# Fitting a minibinder to the helical face of a RelE/ParE toxin

The target, a type II toxin-antitoxin RelE/ParE family toxin from Alphaproteobacteria: MSHRLTAPAERDILDILRMTRTRFGTAQLRTYATLIEKAMQMVAEAPDRPGMLPRPELGPDVRLFHLELAAGRRGAAAHCLYYTTGLLPDGTIGTIILRVLHEGMEPRRKVARSLTGLS

The starting 73-residue minibinder: MSEEVRRFKELARKGLGEPVEIFVKAVEEEVPEEDYKELEEALERAKKTGDPADILEFLALAAIIGEDLEEKQ

The site is mostly helical, with hydrophobic target residues I13, L14, L17, L29, A33 and I36 among arginines R11, R18, R21 and R30 and glutamates E10 and E37. The binder lays helix 4 across it, flanked by helices 1 and 3. All structures and binding effects here come from computation, not measurement. Each step swaps binder residues in the running best and is compared with it.

## The charged rim

Step 1 combines K9→Y and L61→A. K9 forms a salt bridge with target E10, and L61 rests against target R21. The variant ranks far worse, with no reliable pose to inspect. Shortening the leucine may remove useful packing, but the tyrosine could also be responsible.

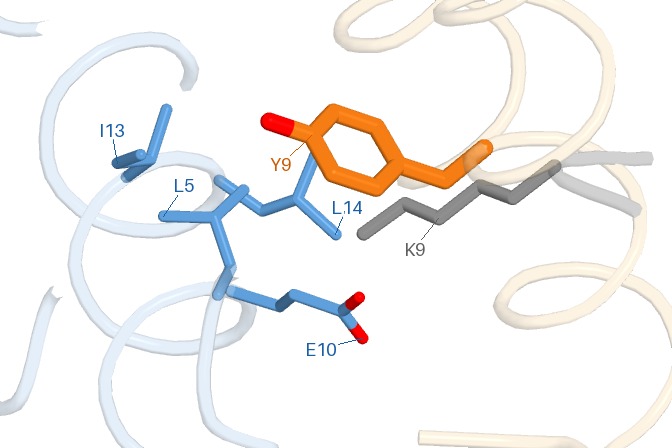
K9→Y beside target L5, E10, I13 and L14, with the old side chain gray, the new one orange and target residues blue. These views use one predicted model apiece and draw its polar contacts as dashes; a bond that most other predictions lack is treated as absent in the text.

Step 2 makes R6→M and D68→Q. R6 has no consistent partner, while D68 pairs with target R18. The modelled interaction gets much weaker and the placement becomes uncertain. I suspect the loss of negative charge beside R18, though the swaps are not tested separately.

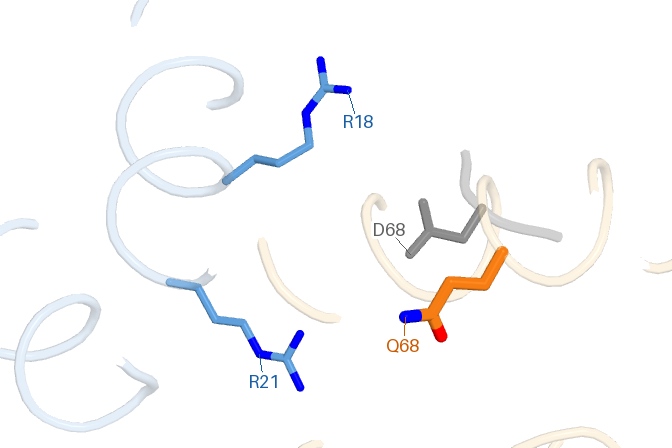
D68→Q with target R18 and R21.

Step 3 reverses two charges, R13→E and K72→E. Binder R13 bridges to target E10; K72 makes no lasting contact. The ranking hardly moves, and neither swap is kept. Neither glutamate engages the target, so that bridge appears dispensable.

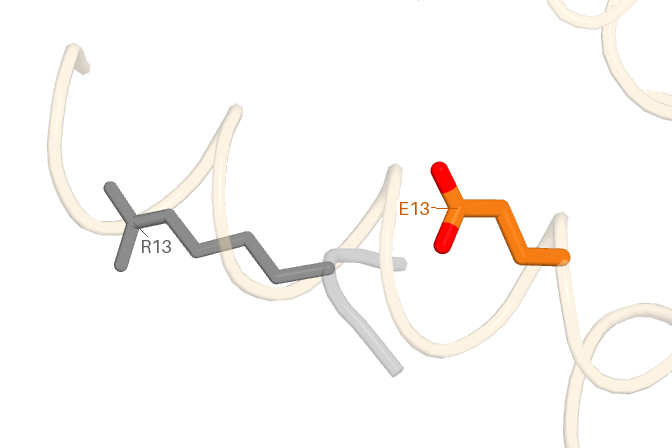
R13→E, with the old binder laid onto the new pose and no target residue close enough to draw.

In step 4 the swaps are E57→R and D68→E. E57 lies against target L29 and R30, forming a salt bridge with the latter, and D68 pairs with target R18. Together they are predicted to be severely damaging. No dependable pose emerges, but arginine facing R30 could be repelled, and the longer acid at 68 might fit poorly.

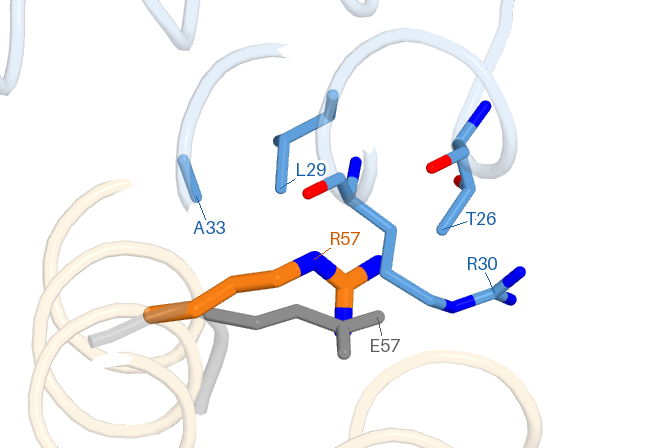
E57→R near target T26, L29, R30 and A33, with the variant laid onto the earlier design's pose.

Step 5 tries A53→I and E57→D. A53 sits against target T34 and E37, and E57 against target L29 and R30. This scores far below the running best, again without a trustworthy pose. Isoleucine may crowd the target helix, or aspartate, despite keeping the charge, may be too short.

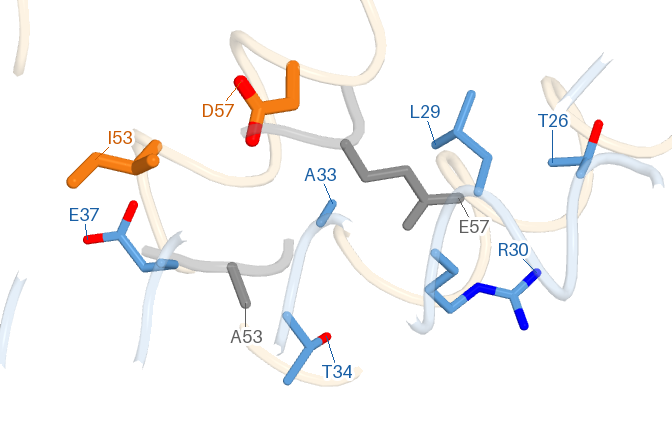
E57→D and A53→I near target T26, L29, R30, A33, T34 and E37, with the variant laid onto the earlier design's pose.

Step 6 pairs K9→I with E28→K. K9 bridges to target E10, whereas E28, on helix 2, has no regular target contact. Predicted affinity increases, and both swaps carry forward. Neither new residue holds a steady contact, so the gain is unexplained, but the lysine's salt bridge is evidently expendable.

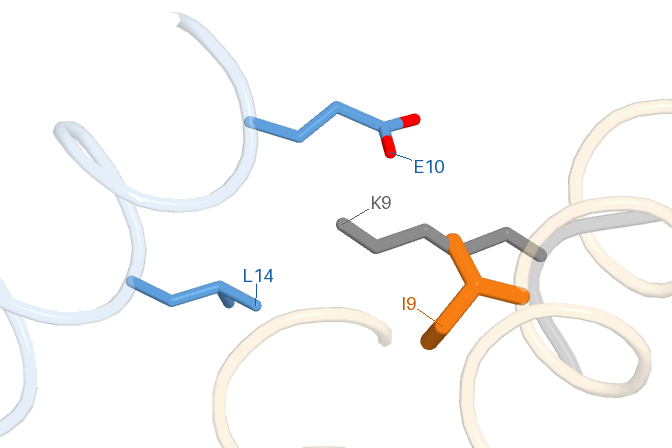
K9→I with target E10 and L14.

## Helix 4 and its surroundings

Step 7 introduces V27→L and A53→G. V27 has no stable target contact; A53 meets target T34 and E37. The variant ranks better and becomes the running best. L27 stays off the interface, G53 only grazes target A33, T34 and E37, and binder L56 now reaches target I13. Removing a methyl group may let helix 4 settle closer, although L27 could contribute from within the binder.

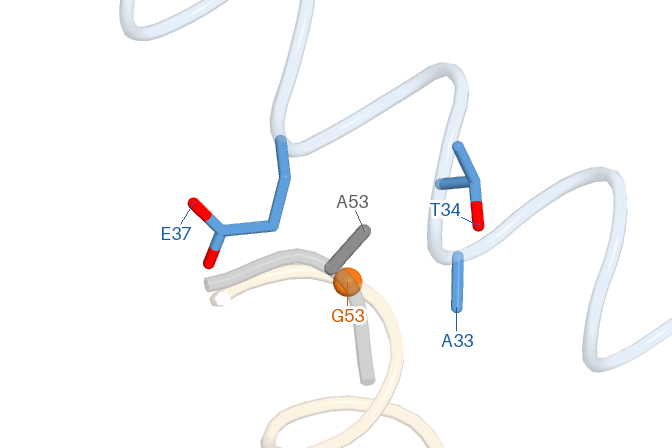
A53→G with target A33, T34 and E37.

Step 8 is M1→E alone, at a terminal residue that brushes target R11 and L14. The modelled interaction gets weaker, so methionine stays. The glutamate does lie against target R11 and form a salt bridge, which makes the loss hard to explain from contacts. An exposed ion pair on a mobile terminus may simply be worth little.

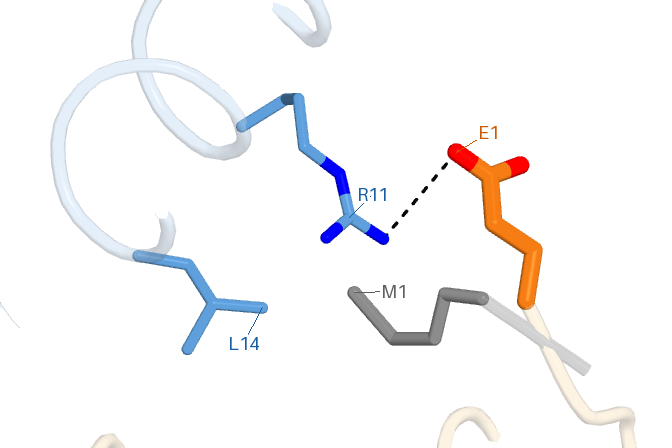
M1→E with target R11 and L14.

Step 9 brings L56→I and A63→R. L56 nestles against target I13, A33 and I36, and A63 against target L14. Predicted affinity decreases sharply. The pose shifts: I56 touches target A33 and E37 instead, and R63 only skims target E10 and L14. New bridges from binder D51 and D54 to target R30 do not compensate. Either the β-branched isoleucine or the long arginine could be unseating the helix.

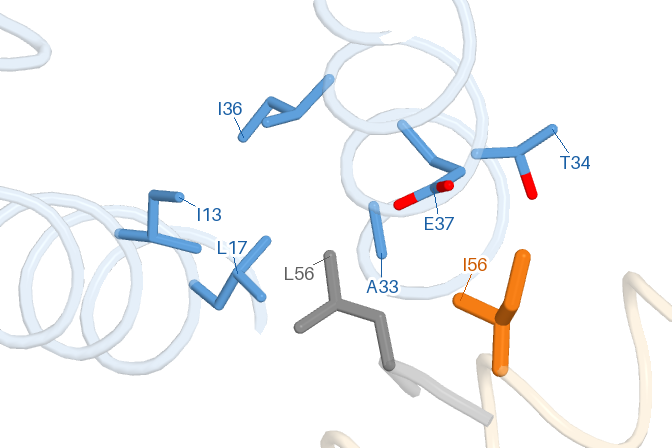
L56→I with target I13, L17, A33, T34, I36 and E37.

Step 10 makes only L59→I, at a helix 4 position with no persistent target contact. It is predicted to be advantageous and is kept. I59 has no target partner either, but binder L61 gains contact with target T26. The effect is probably indirect, perhaps a small adjustment in how the helix sits.

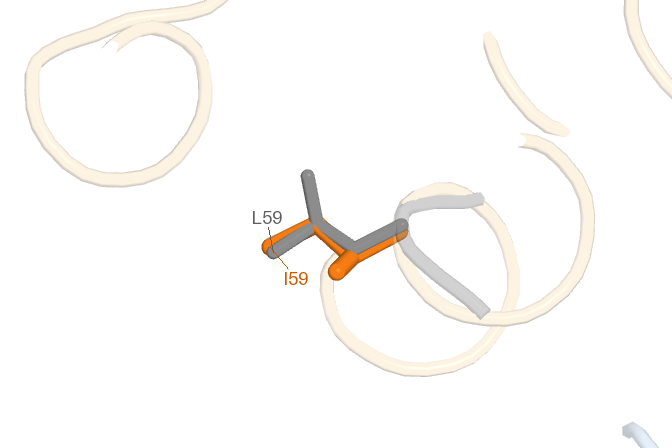
L59→I, with no target residue close enough to draw.

Step 11 installs two aromatics, L56→W and I64→Y. L56 now touches target I13, L17, A33, I36 and E37; I64 leans on target R18. The pair is predicted to be tolerated, without a gain, and is not retained. W56 contacts target L5, I13, L17 and A33 and hydrogen-bonds to E37. Y64 lies against target L14 and R18, hydrogen-bonding to their backbone. These additions may be offset by losses elsewhere, including binder D35's bridge to target R21 and binder E38's hydrogen bond to target T26.

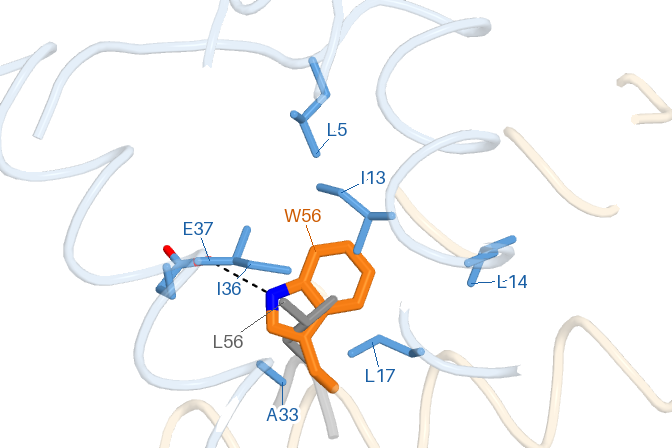
L56→W with target L5, I13, L14, L17, A33, I36 and E37.

## The flanking helices and the L14 patch

Step 12 combines the reversion I9→K with D35→Y. I9 lightly touches target E10 and L14, and D35 pairs with target R21. The result ranks far worse. K9 only brushes target L14, and Y35 rests on target R21 without a salt bridge. Binder L56 loses target L17 and E37, and binder L61 loses target R21. The aspartate may help hold the central helix in place, though the reversion could share the blame.

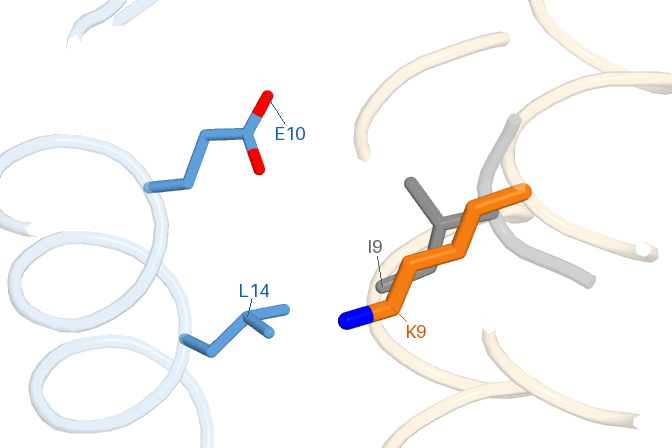
I9→K with target E10 and L14.

Step 13 tests M1→V and A63→Y, both at residues now touching target L14. It scores below the running best. V1 loses contact, while Y63 keeps L14 and adds a hydrogen bond to target D15. Binder E57 regains its bridge to target R30, but binder E67 loses its bridge to target R11. The ring may disturb that end of helix 4, or the methionine may be missed.

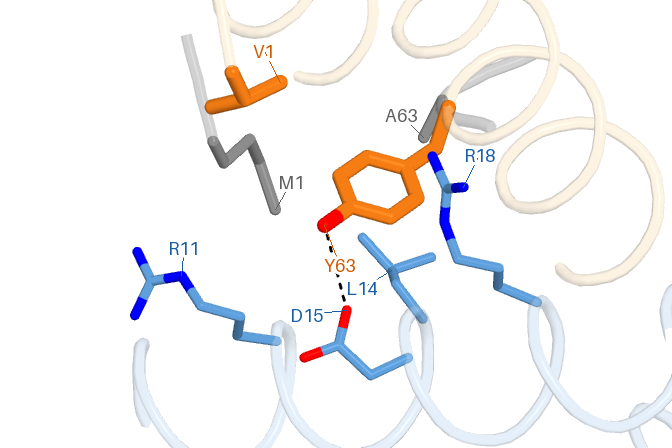
A63→Y and M1→V with target R11, L14, D15 and R18.

Step 14 is A12→V, at a helix 1 position lacking a steady target contact. Predicted affinity is essentially unchanged, and alanine stays. Valine finds no partner either, which probably explains the indifference.

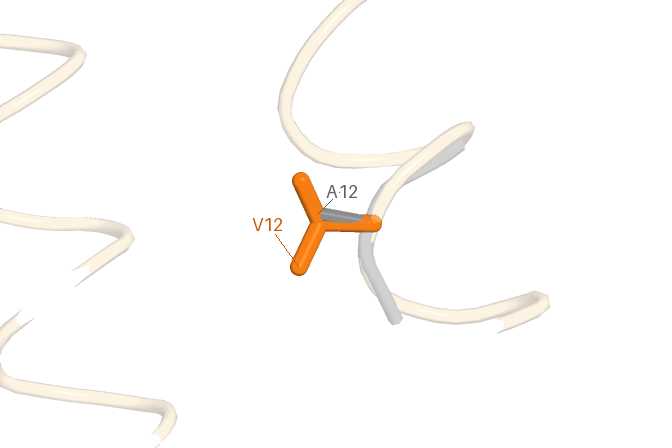
A12→V, with no target residue close enough to draw.

Step 15 makes A63→S alone, replacing the methyl group that meets target L14. The design ranks worse. Serine makes only glancing contact with target L14 and R18, and a new bridge from binder D54 to target R30 does not rescue it. With the arginine and tyrosine variants, this suggests that position 63 suits a small, nonpolar side chain.

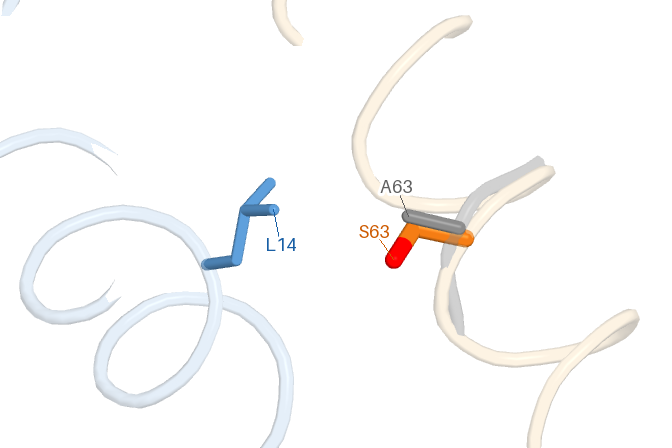
A63→S with target L14.

Step 16 tries E57→F and D68→Y. E57 lies along target L29 and R30, and D68 bridges to target R18. The modelled interaction becomes far weaker. F57 touches target T26, L29 and R30, but Y68 finds no partner, and binder E67's bridge to target R11 and binder L61's contact with target T26 disappear. Removing two acids opposite an arginine-rich face is a plausible cause, though the earlier acid-for-acid variants hint that geometry matters too.

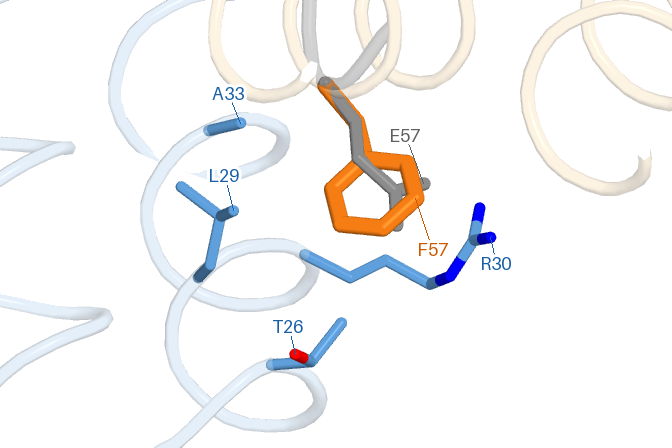
E57→F with target T26, L29, R30 and A33.

Step 17 swaps binder L11→E and G66→I, neither of which regularly touches the target. The variant scores above the running best and replaces it. Both new residues remain off the interface, while binder I9 settles against target E10. Replacing a glycine may steady helix 4, and the extra acid may suit the basic site, but the contacts establish neither explanation.

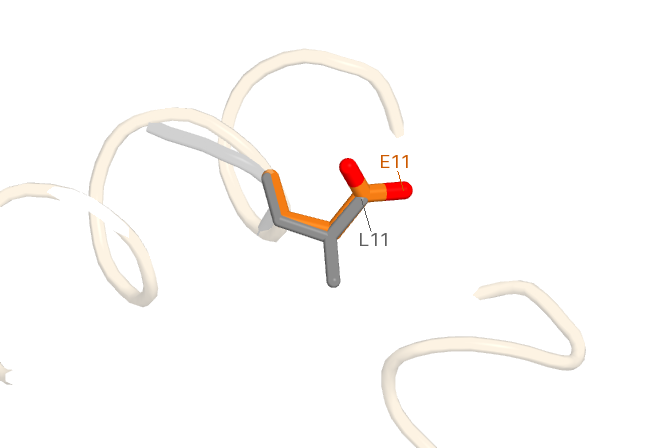
L11→E, with no target residue close enough to draw.

## The interface as a whole

The best design carries K9→I, L11→E, V27→L, E28→K, A53→G, L59→I and G66→I. It ranks far better than the start, with a confidently predicted interface.

Its sequence: MSEEVRRFIEEARKGLGEPVEIFVKALKEEVPEEDYKELEEALERAKKTGDPGDILEFIALAAIIIEDLEEKQ

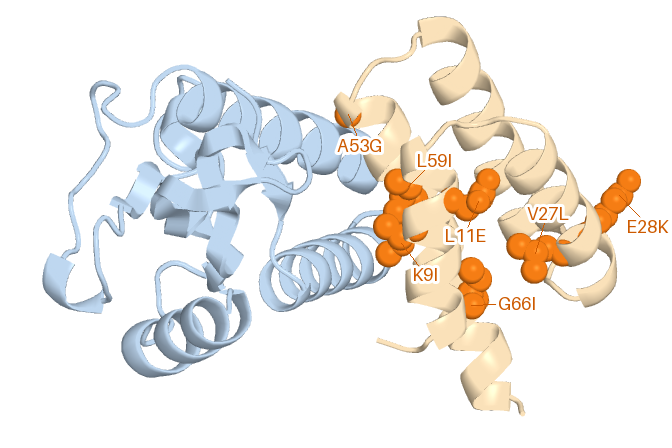
The final complex, with the target pale blue, the binder pale orange and side chains that differ from the start as orange spheres.

The predictions favor a closely fitting, nonpolar face on helix 4. Binder L56 covers target I13, L17, A33, I36 and E37; binder A60 meets target L17; L61 lies against target R21, T26 and L29; and I64 rests on target R18. Position 63 does best as alanine against target L14, and position 53 appears to need very little bulk. Aromatics at 56 and 64 together bring no predicted gain.

Around this core, the predictions favor acids facing the target's arginines: binder D35 and E38 at R21, E57 beside R30, E67 at R11 and R18, and D68 at R18. Every variant altering 35, 57 or 68 ranks far worse, although each carries a second swap. The bridges to target E10 seem optional, and the best design has isoleucine at binder position 9 and retains M1.

The models argue against removing those acids, putting bulky or polar groups at 63, or valuing a new salt bridge for its own sake. Most retained swaps make little direct contact, so the residues supporting the binding face deserve attention too.